# Mutating a minibinder against RidA

The target is RidA, a bacterial enamine deaminase. Its binding site consists mainly of a helix and neighboring loops, which present basic side chains, threonines and exposed backbone.

Target sequence: MKPESSMSTITRGDPANLANVRRTVYHHYIRVDNPGSLIFLSGQLSRDAEGKLVGPGDMVEQTRQCIRNMRSVLEAAGGTLEDIVSIVVYTTDVRQFKEIVSARTEFFTAKLPTSTIVEVNHLADPGLLIEFQAIAAL

The starting binder has 94 residues: GLTHADRLAILLVKTLLNQFRENGGEITEAEAQADAEDIMWWFEDYSDEKFEKAMDKLEEVLDEIAQSPDEDDRRYARLMRRLVREERRKRRQQ

All structures and outcomes here come from computation, not measurement. Each mutant is made from the best design so far, called the reference, and compared with it. Residues belong to the binder unless marked as the target's.

## L16F+E44G+D45P

Judged against the reference, L16F+E44G+D45P confers weaker predicted binding. In the starting design, Leu16 of helix 1 rests on target Thr24, while Glu44 and Asp45, where helix 2 ends, form salt bridges with target Lys98. The mutant cannot be placed reliably, so lost charge and a disturbed helix end are only possible causes.

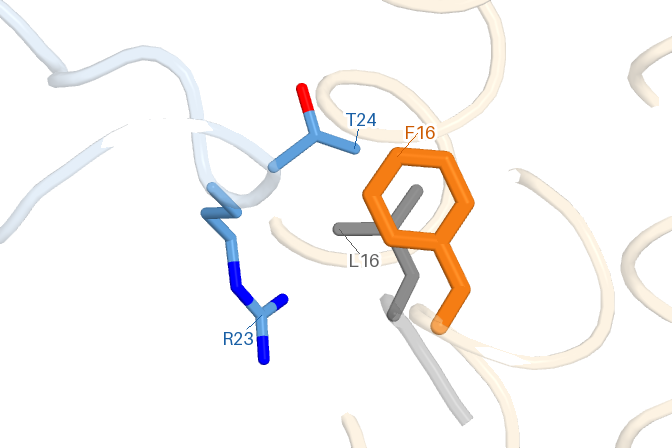
L16F beside target Arg23 and Thr24, with the old side chain gray, the new one orange and target residues blue. Dashes in these pictures mark polar contacts in a single prediction; the text counts only contacts that most of the models share.

## L8K+L11F+D45E

The predicted outcome of L8K+L11F+D45E is no real change in binding. Lys8 adds a hydrogen bond to target Ser102, Phe11 keeps leucine's contact with target Thr105 but not Glu106, and Glu45 preserves the salt bridge. Gains and losses may cancel.

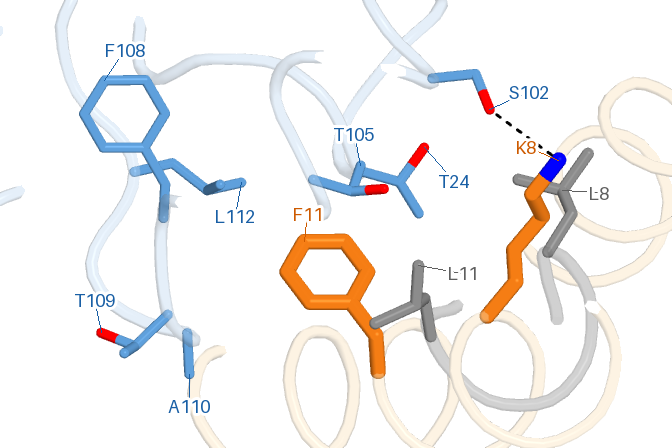
L11F and L8K near target Ser102 and Thr105.

## Q19N

For the Q19N mutant, predicted binding improves greatly. Gln19 in helix 1 only grazes the target, whereas the shorter asparagine hydrogen-bonds to the backbone of target Arg23, suggesting a better-placed amide. Glu22 also engages target Lys111, and Glu31 settles against target Arg23. This mutant becomes the reference.

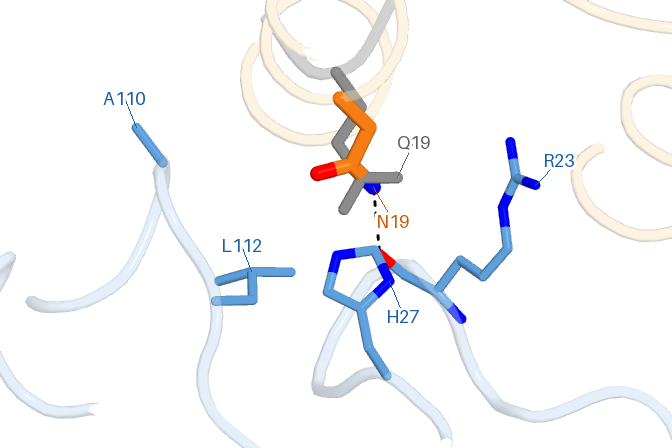
Q19N among target Arg23, His27, Ala110 and Leu112.

## L11S+E31R+D35S

The modelled interface after L11S+E31R+D35S is less stable. Ser11 trades leucine's packing for a hydrogen bond to the backbone of target Thr105. In helix 2, the salt bridges from Glu31 and Asp35 to target Arg23 vanish, and Arg31 brings a like charge close. Any of these changes could contribute.

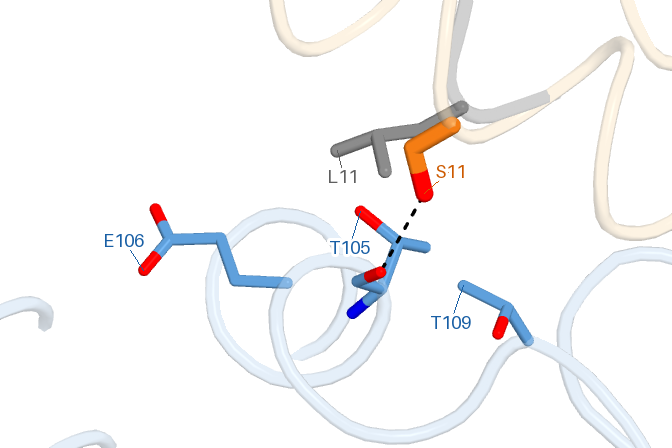
L11S beside target Thr105, Glu106 and Thr109.

## T15I

The computed verdict on T15I is that it stabilizes binding. Thr15 in helix 1 lies against target Thr24, Thr109 and Leu112; isoleucine lies against target Thr24, Thr105 and Thr109. Replacing the hydroxyl with hydrocarbon plausibly suits the methyl groups of these threonines, although Glu31 loses its salt bridge. T15I is carried forward.

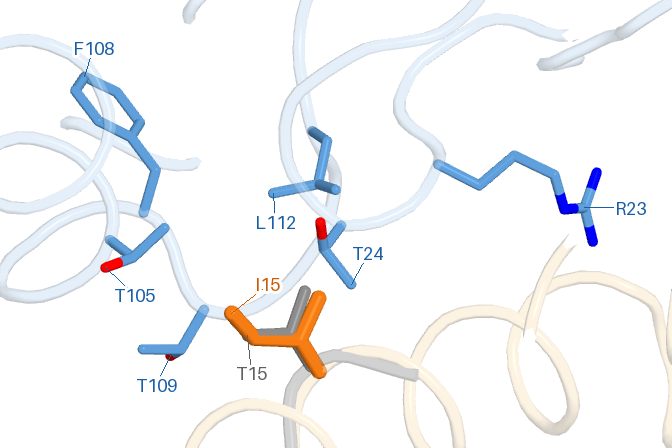
T15I among target Thr24, Thr105, Thr109 and Leu112.

## I15Y

Against the reference, I15Y confers much weaker predicted binding. Tyrosine reaches the backbone of target Phe108 but gives up packing against target Thr105 and Thr109. Asn18 and Glu22 lose their hydrogen bonds to the target backbone, suggesting that the bulky ring shifts helix 1.

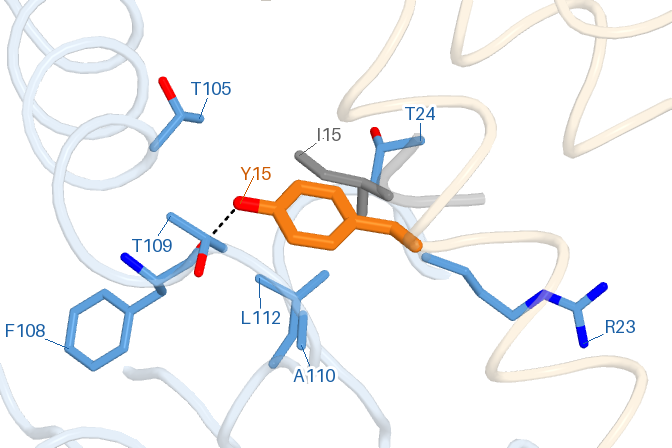
I15Y near target Thr24, Phe108 and Leu112.

## L11A+E22F+E31R

The expected outcome of L11A+E22F+E31R is a large loss of binding. Ala11 sheds most of leucine's packing, and Phe22 still touches target Lys111 but cannot make glutamate's hydrogen bond to its backbone. Arg31 finds new hydrogen bonds, yet places positive charge beside target Arg23. The separate costs are unknown.

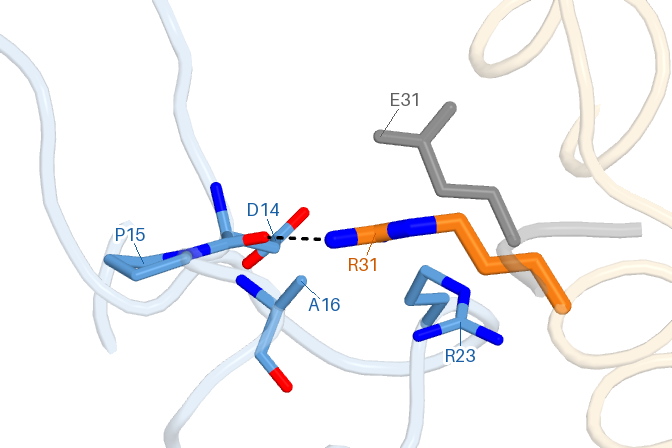
E31R near target Asp14 and Arg23.

## K14Y+N18M+D35T

For K14Y+N18M+D35T, predicted binding deteriorates sharply. Position 14 has little contact before or after. Met18 still touches target Ala110 but lacks the amide that bonds to the backbone of target Thr109, and Thr35 forfeits the salt bridge to target Arg23. These polar losses are the likely cause.

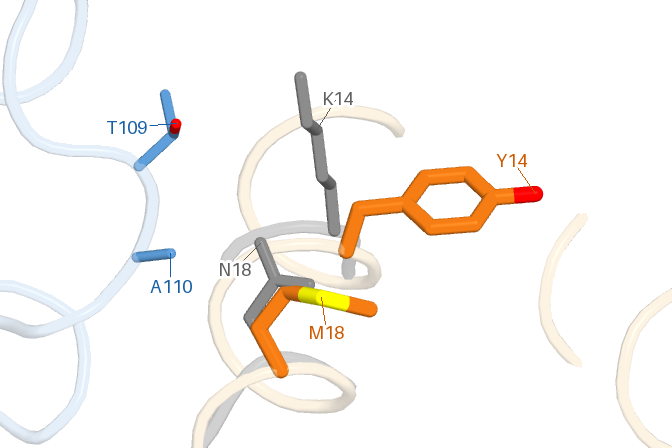
N18M and K14Y beside target Thr109 and Ala110.

## E26K

The modelled interface after E26K is about as stable as before. Neither side chain at this loop position keeps contact with the target, which probably explains why charge reversal is tolerated. The reference stands.

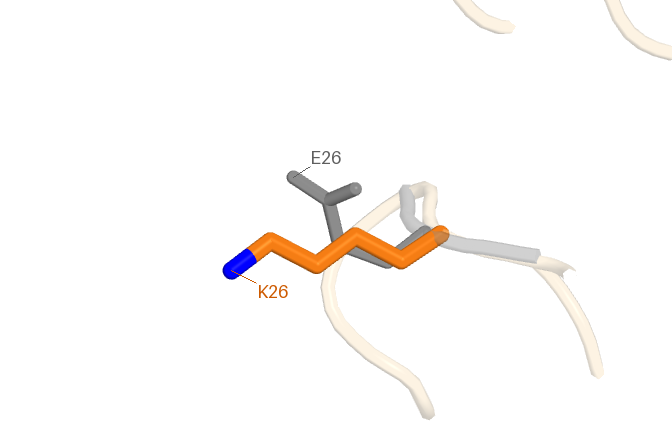
E26K, with no target residue near enough to draw.

## L11R+A36V+W42Y

The computed verdict on L11R+A36V+W42Y is stronger binding. Where leucine only packs, Arg11 hydrogen-bonds to target Thr105 and lies against target Glu106. Tyr42 in helix 2 keeps tryptophan's hydrogen bond to target Thr24 and now packs there instead of at target Thr105. Position 36 remains without steady contact. No mutation can be credited alone, and all three enter the reference.

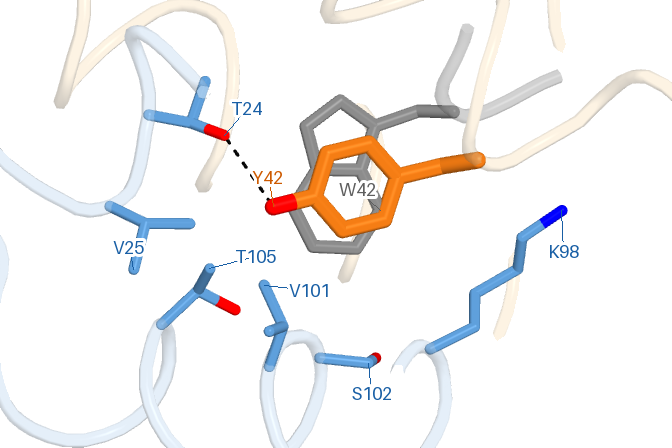
W42Y among target Thr24, Val101, Ser102 and Thr105.

## R11Y

Judged against the reference, R11Y greatly diminishes predicted binding. Tyrosine packs against target Thr105 and Glu106 but lacks arginine's hydrogen bond. That bond, perhaps helped by positive charge near the target glutamate, appears to matter in this background.

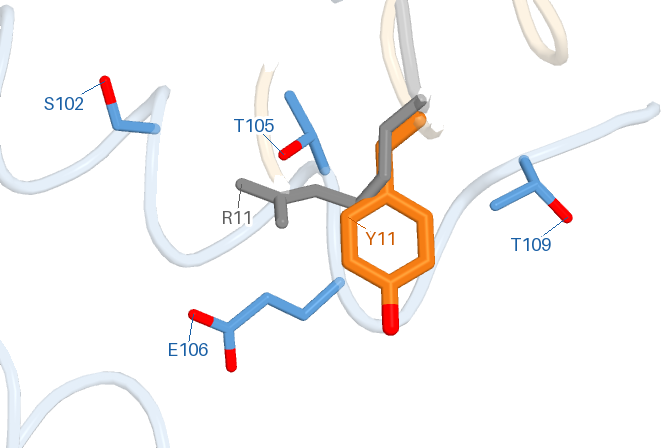
R11Y beside target Thr105 and Glu106.

## E44Q

The predicted outcome of E44Q is essentially unchanged binding. The neutral amide gives up the salt bridge to target Lys98, but Asp45 still pairs with that lysine and may suffice. The reference keeps Glu44.

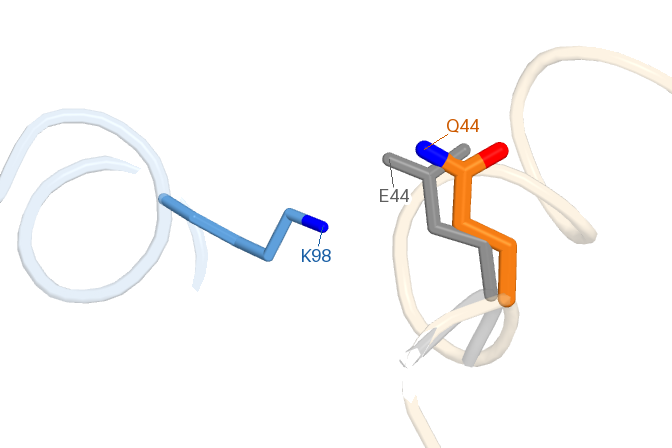
E44Q beside target Lys98.

## D38Y

For the D38Y mutant, binding is expected to deteriorate. Asp38 in helix 2 forms a salt bridge with target Arg22 and hydrogen-bonds to the side chain and backbone of target Thr24. Tyrosine instead bonds to the backbone of target Asn20 and packs nearby, apparently a poor exchange for the compact carboxylate's network.

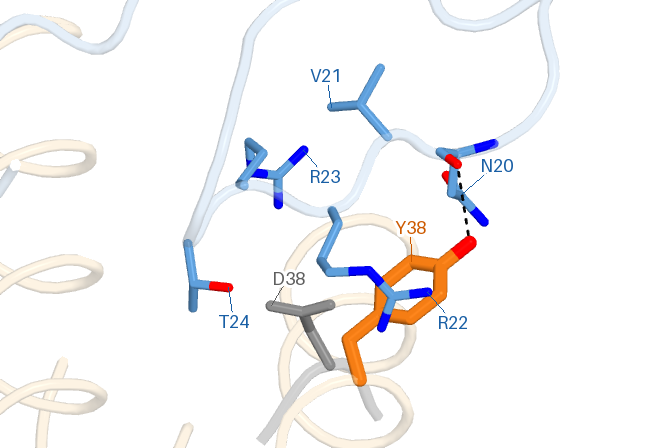
D38Y along target residues Asn20 to Thr24.

## E22D

The modelled interface after E22D is less stable. Aspartate keeps the charge and the hydrogen bond to the backbone of target Lys111 but no longer packs against that residue. Glutamate's extra methylene therefore seems useful.

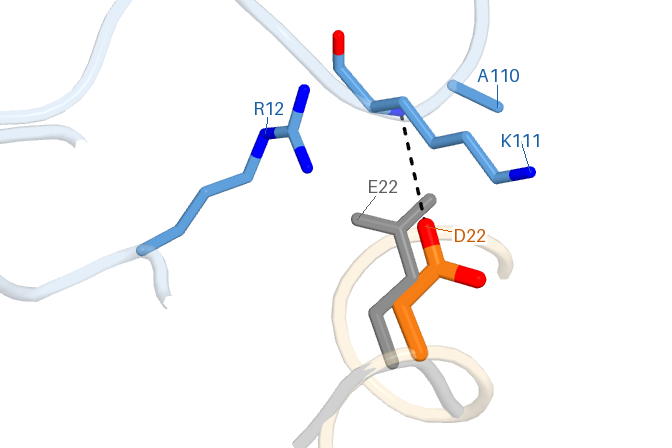
E22D near target Arg12, Ala110 and Lys111.

## L12S+I15L+E22W

The computed verdict on L12S+I15L+E22W is strong destabilization of binding. Ser12 scarcely reaches target Thr24, where leucine packs; Leu15 loses contact with target Thr105; and Trp22 lacks the hydrogen bond to target Lys111. Asn19 also releases the backbone of target Arg23, so the damage may be spread along helix 1.

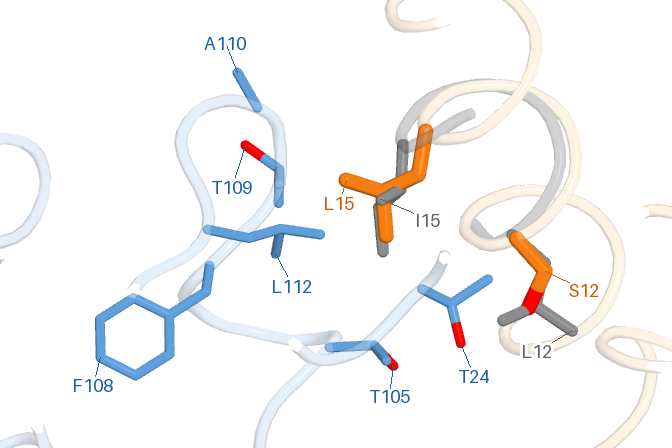
I15L and L12S near target Thr24, Thr105 and Thr109.

## H4Q+I15M+L16Y

Relative to the reference, H4Q+I15M+L16Y confers far weaker predicted binding. Position 4 stays peripheral, Tyr16 keeps leucine's partners, and Met15 loses contact with target Leu112. Asn18 and Asn19 lose their hydrogen bonds to the target backbone, perhaps because the new side chains reseat the helix.

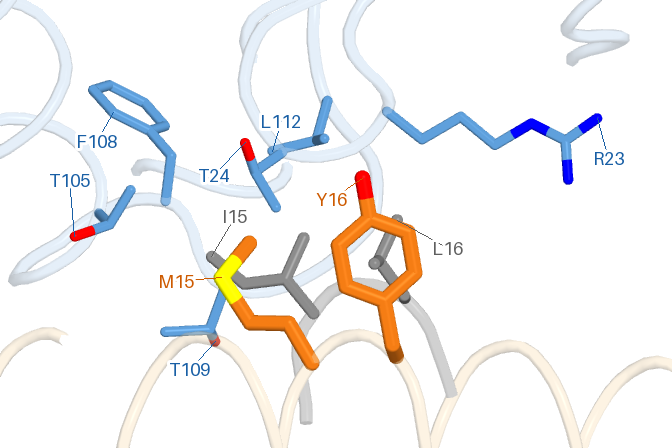
I15M and L16Y near target Arg23, Thr24 and Leu112.

## E31S

The expected outcome of E31S is no real change in binding. In this reference Glu31 only brushes target Arg23, as does serine, so there seems little to lose. The mutation is not retained.

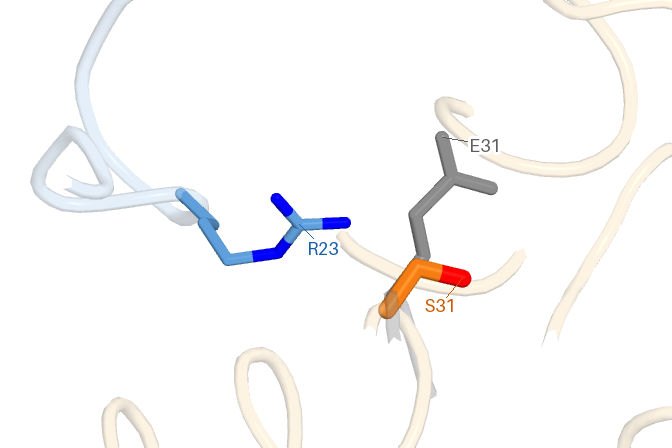
E31S beside target Arg23.

## D35E

For the D35E mutant, predicted binding stays about the same. Either acid packs against target Arg23 and forms the salt bridge, suggesting that charge matters more than length here. Asp35 stays.

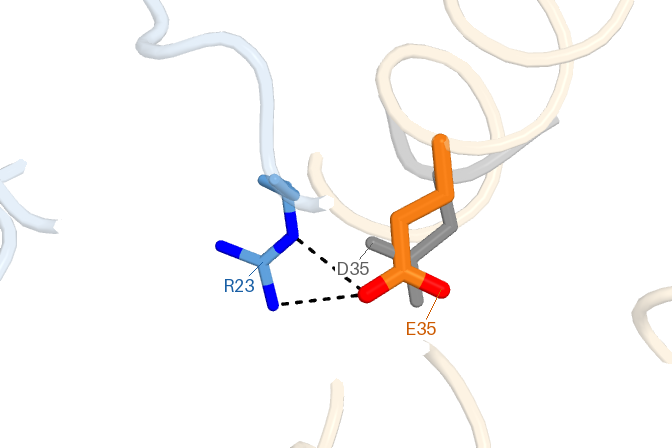
D35E beside target Arg23.

## N19K

The modelled interface after N19K is about as stable as before. Lysine preserves asparagine's hydrogen bond to the backbone of target Arg23. Its new salt bridge to target Asp14 and contact with target His27 may be offset by repulsion from that arginine. The reference keeps Asn19.

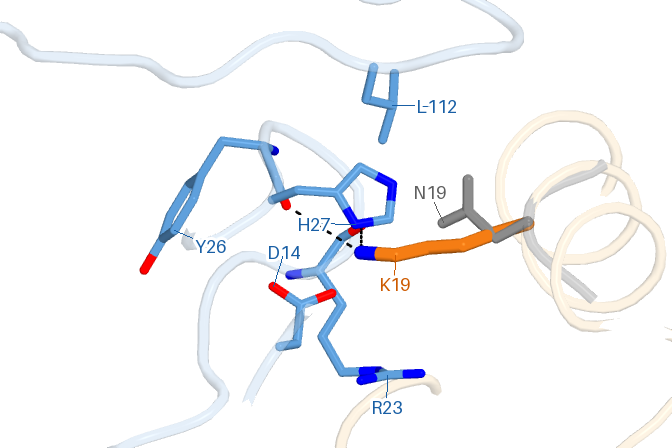
N19K among target Asp14, Arg23 and His27.

## Q19N+T15I+L11R+A36V+W42Y

The best design carries these five mutations. Its interface is modelled with confidence, and its predicted binding is far better than that of the starting design.

Final sequence: GLTHADRLAIRLVKILLNNFRENGGEITEAEAQADVEDIMWYFEDYSDEKFEKAMDKLEEVLDEIAQSPDEDDRRYARLMRRLVREERRKRRQQ

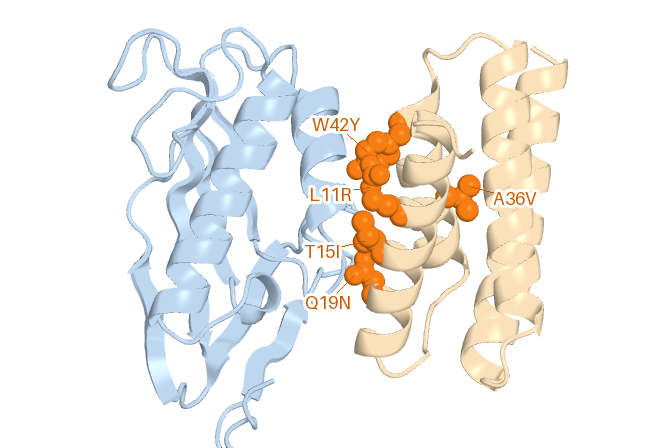
The final complex, with the target pale blue, the binder pale orange and side chains that differ from the start as orange spheres.

## What RidA wants from a binder

On helix 1, the predictions favor compact hydrophobic packing flanked by hydrogen bonds. Ile15 fits among the target's threonines, with Leu12 and Leu16 against target Thr24. Position 19 needs a donor that meets the backbone of target Arg23, as asparagine and lysine do. Asn18 and Glu22 hold the backbone of target Thr109 and Lys111, and arginine is preferred to tyrosine at position 11.

On helix 2, the predictions favor acids facing the target's arginines: Asp38 for target Arg22, and either acid at position 35 for target Arg23. Trp41 and Tyr42 supply aromatic packing against the target helix, although neither is tested alone. Positions 26, 31 and 44 each tolerate the single mutation tried.

The predictions argue against tyrosine at position 15 or 38 and against shortening Glu22. Less directly, the combined mutants warn against removing the acid at position 35 or placing arginine at position 31, beside target Arg23.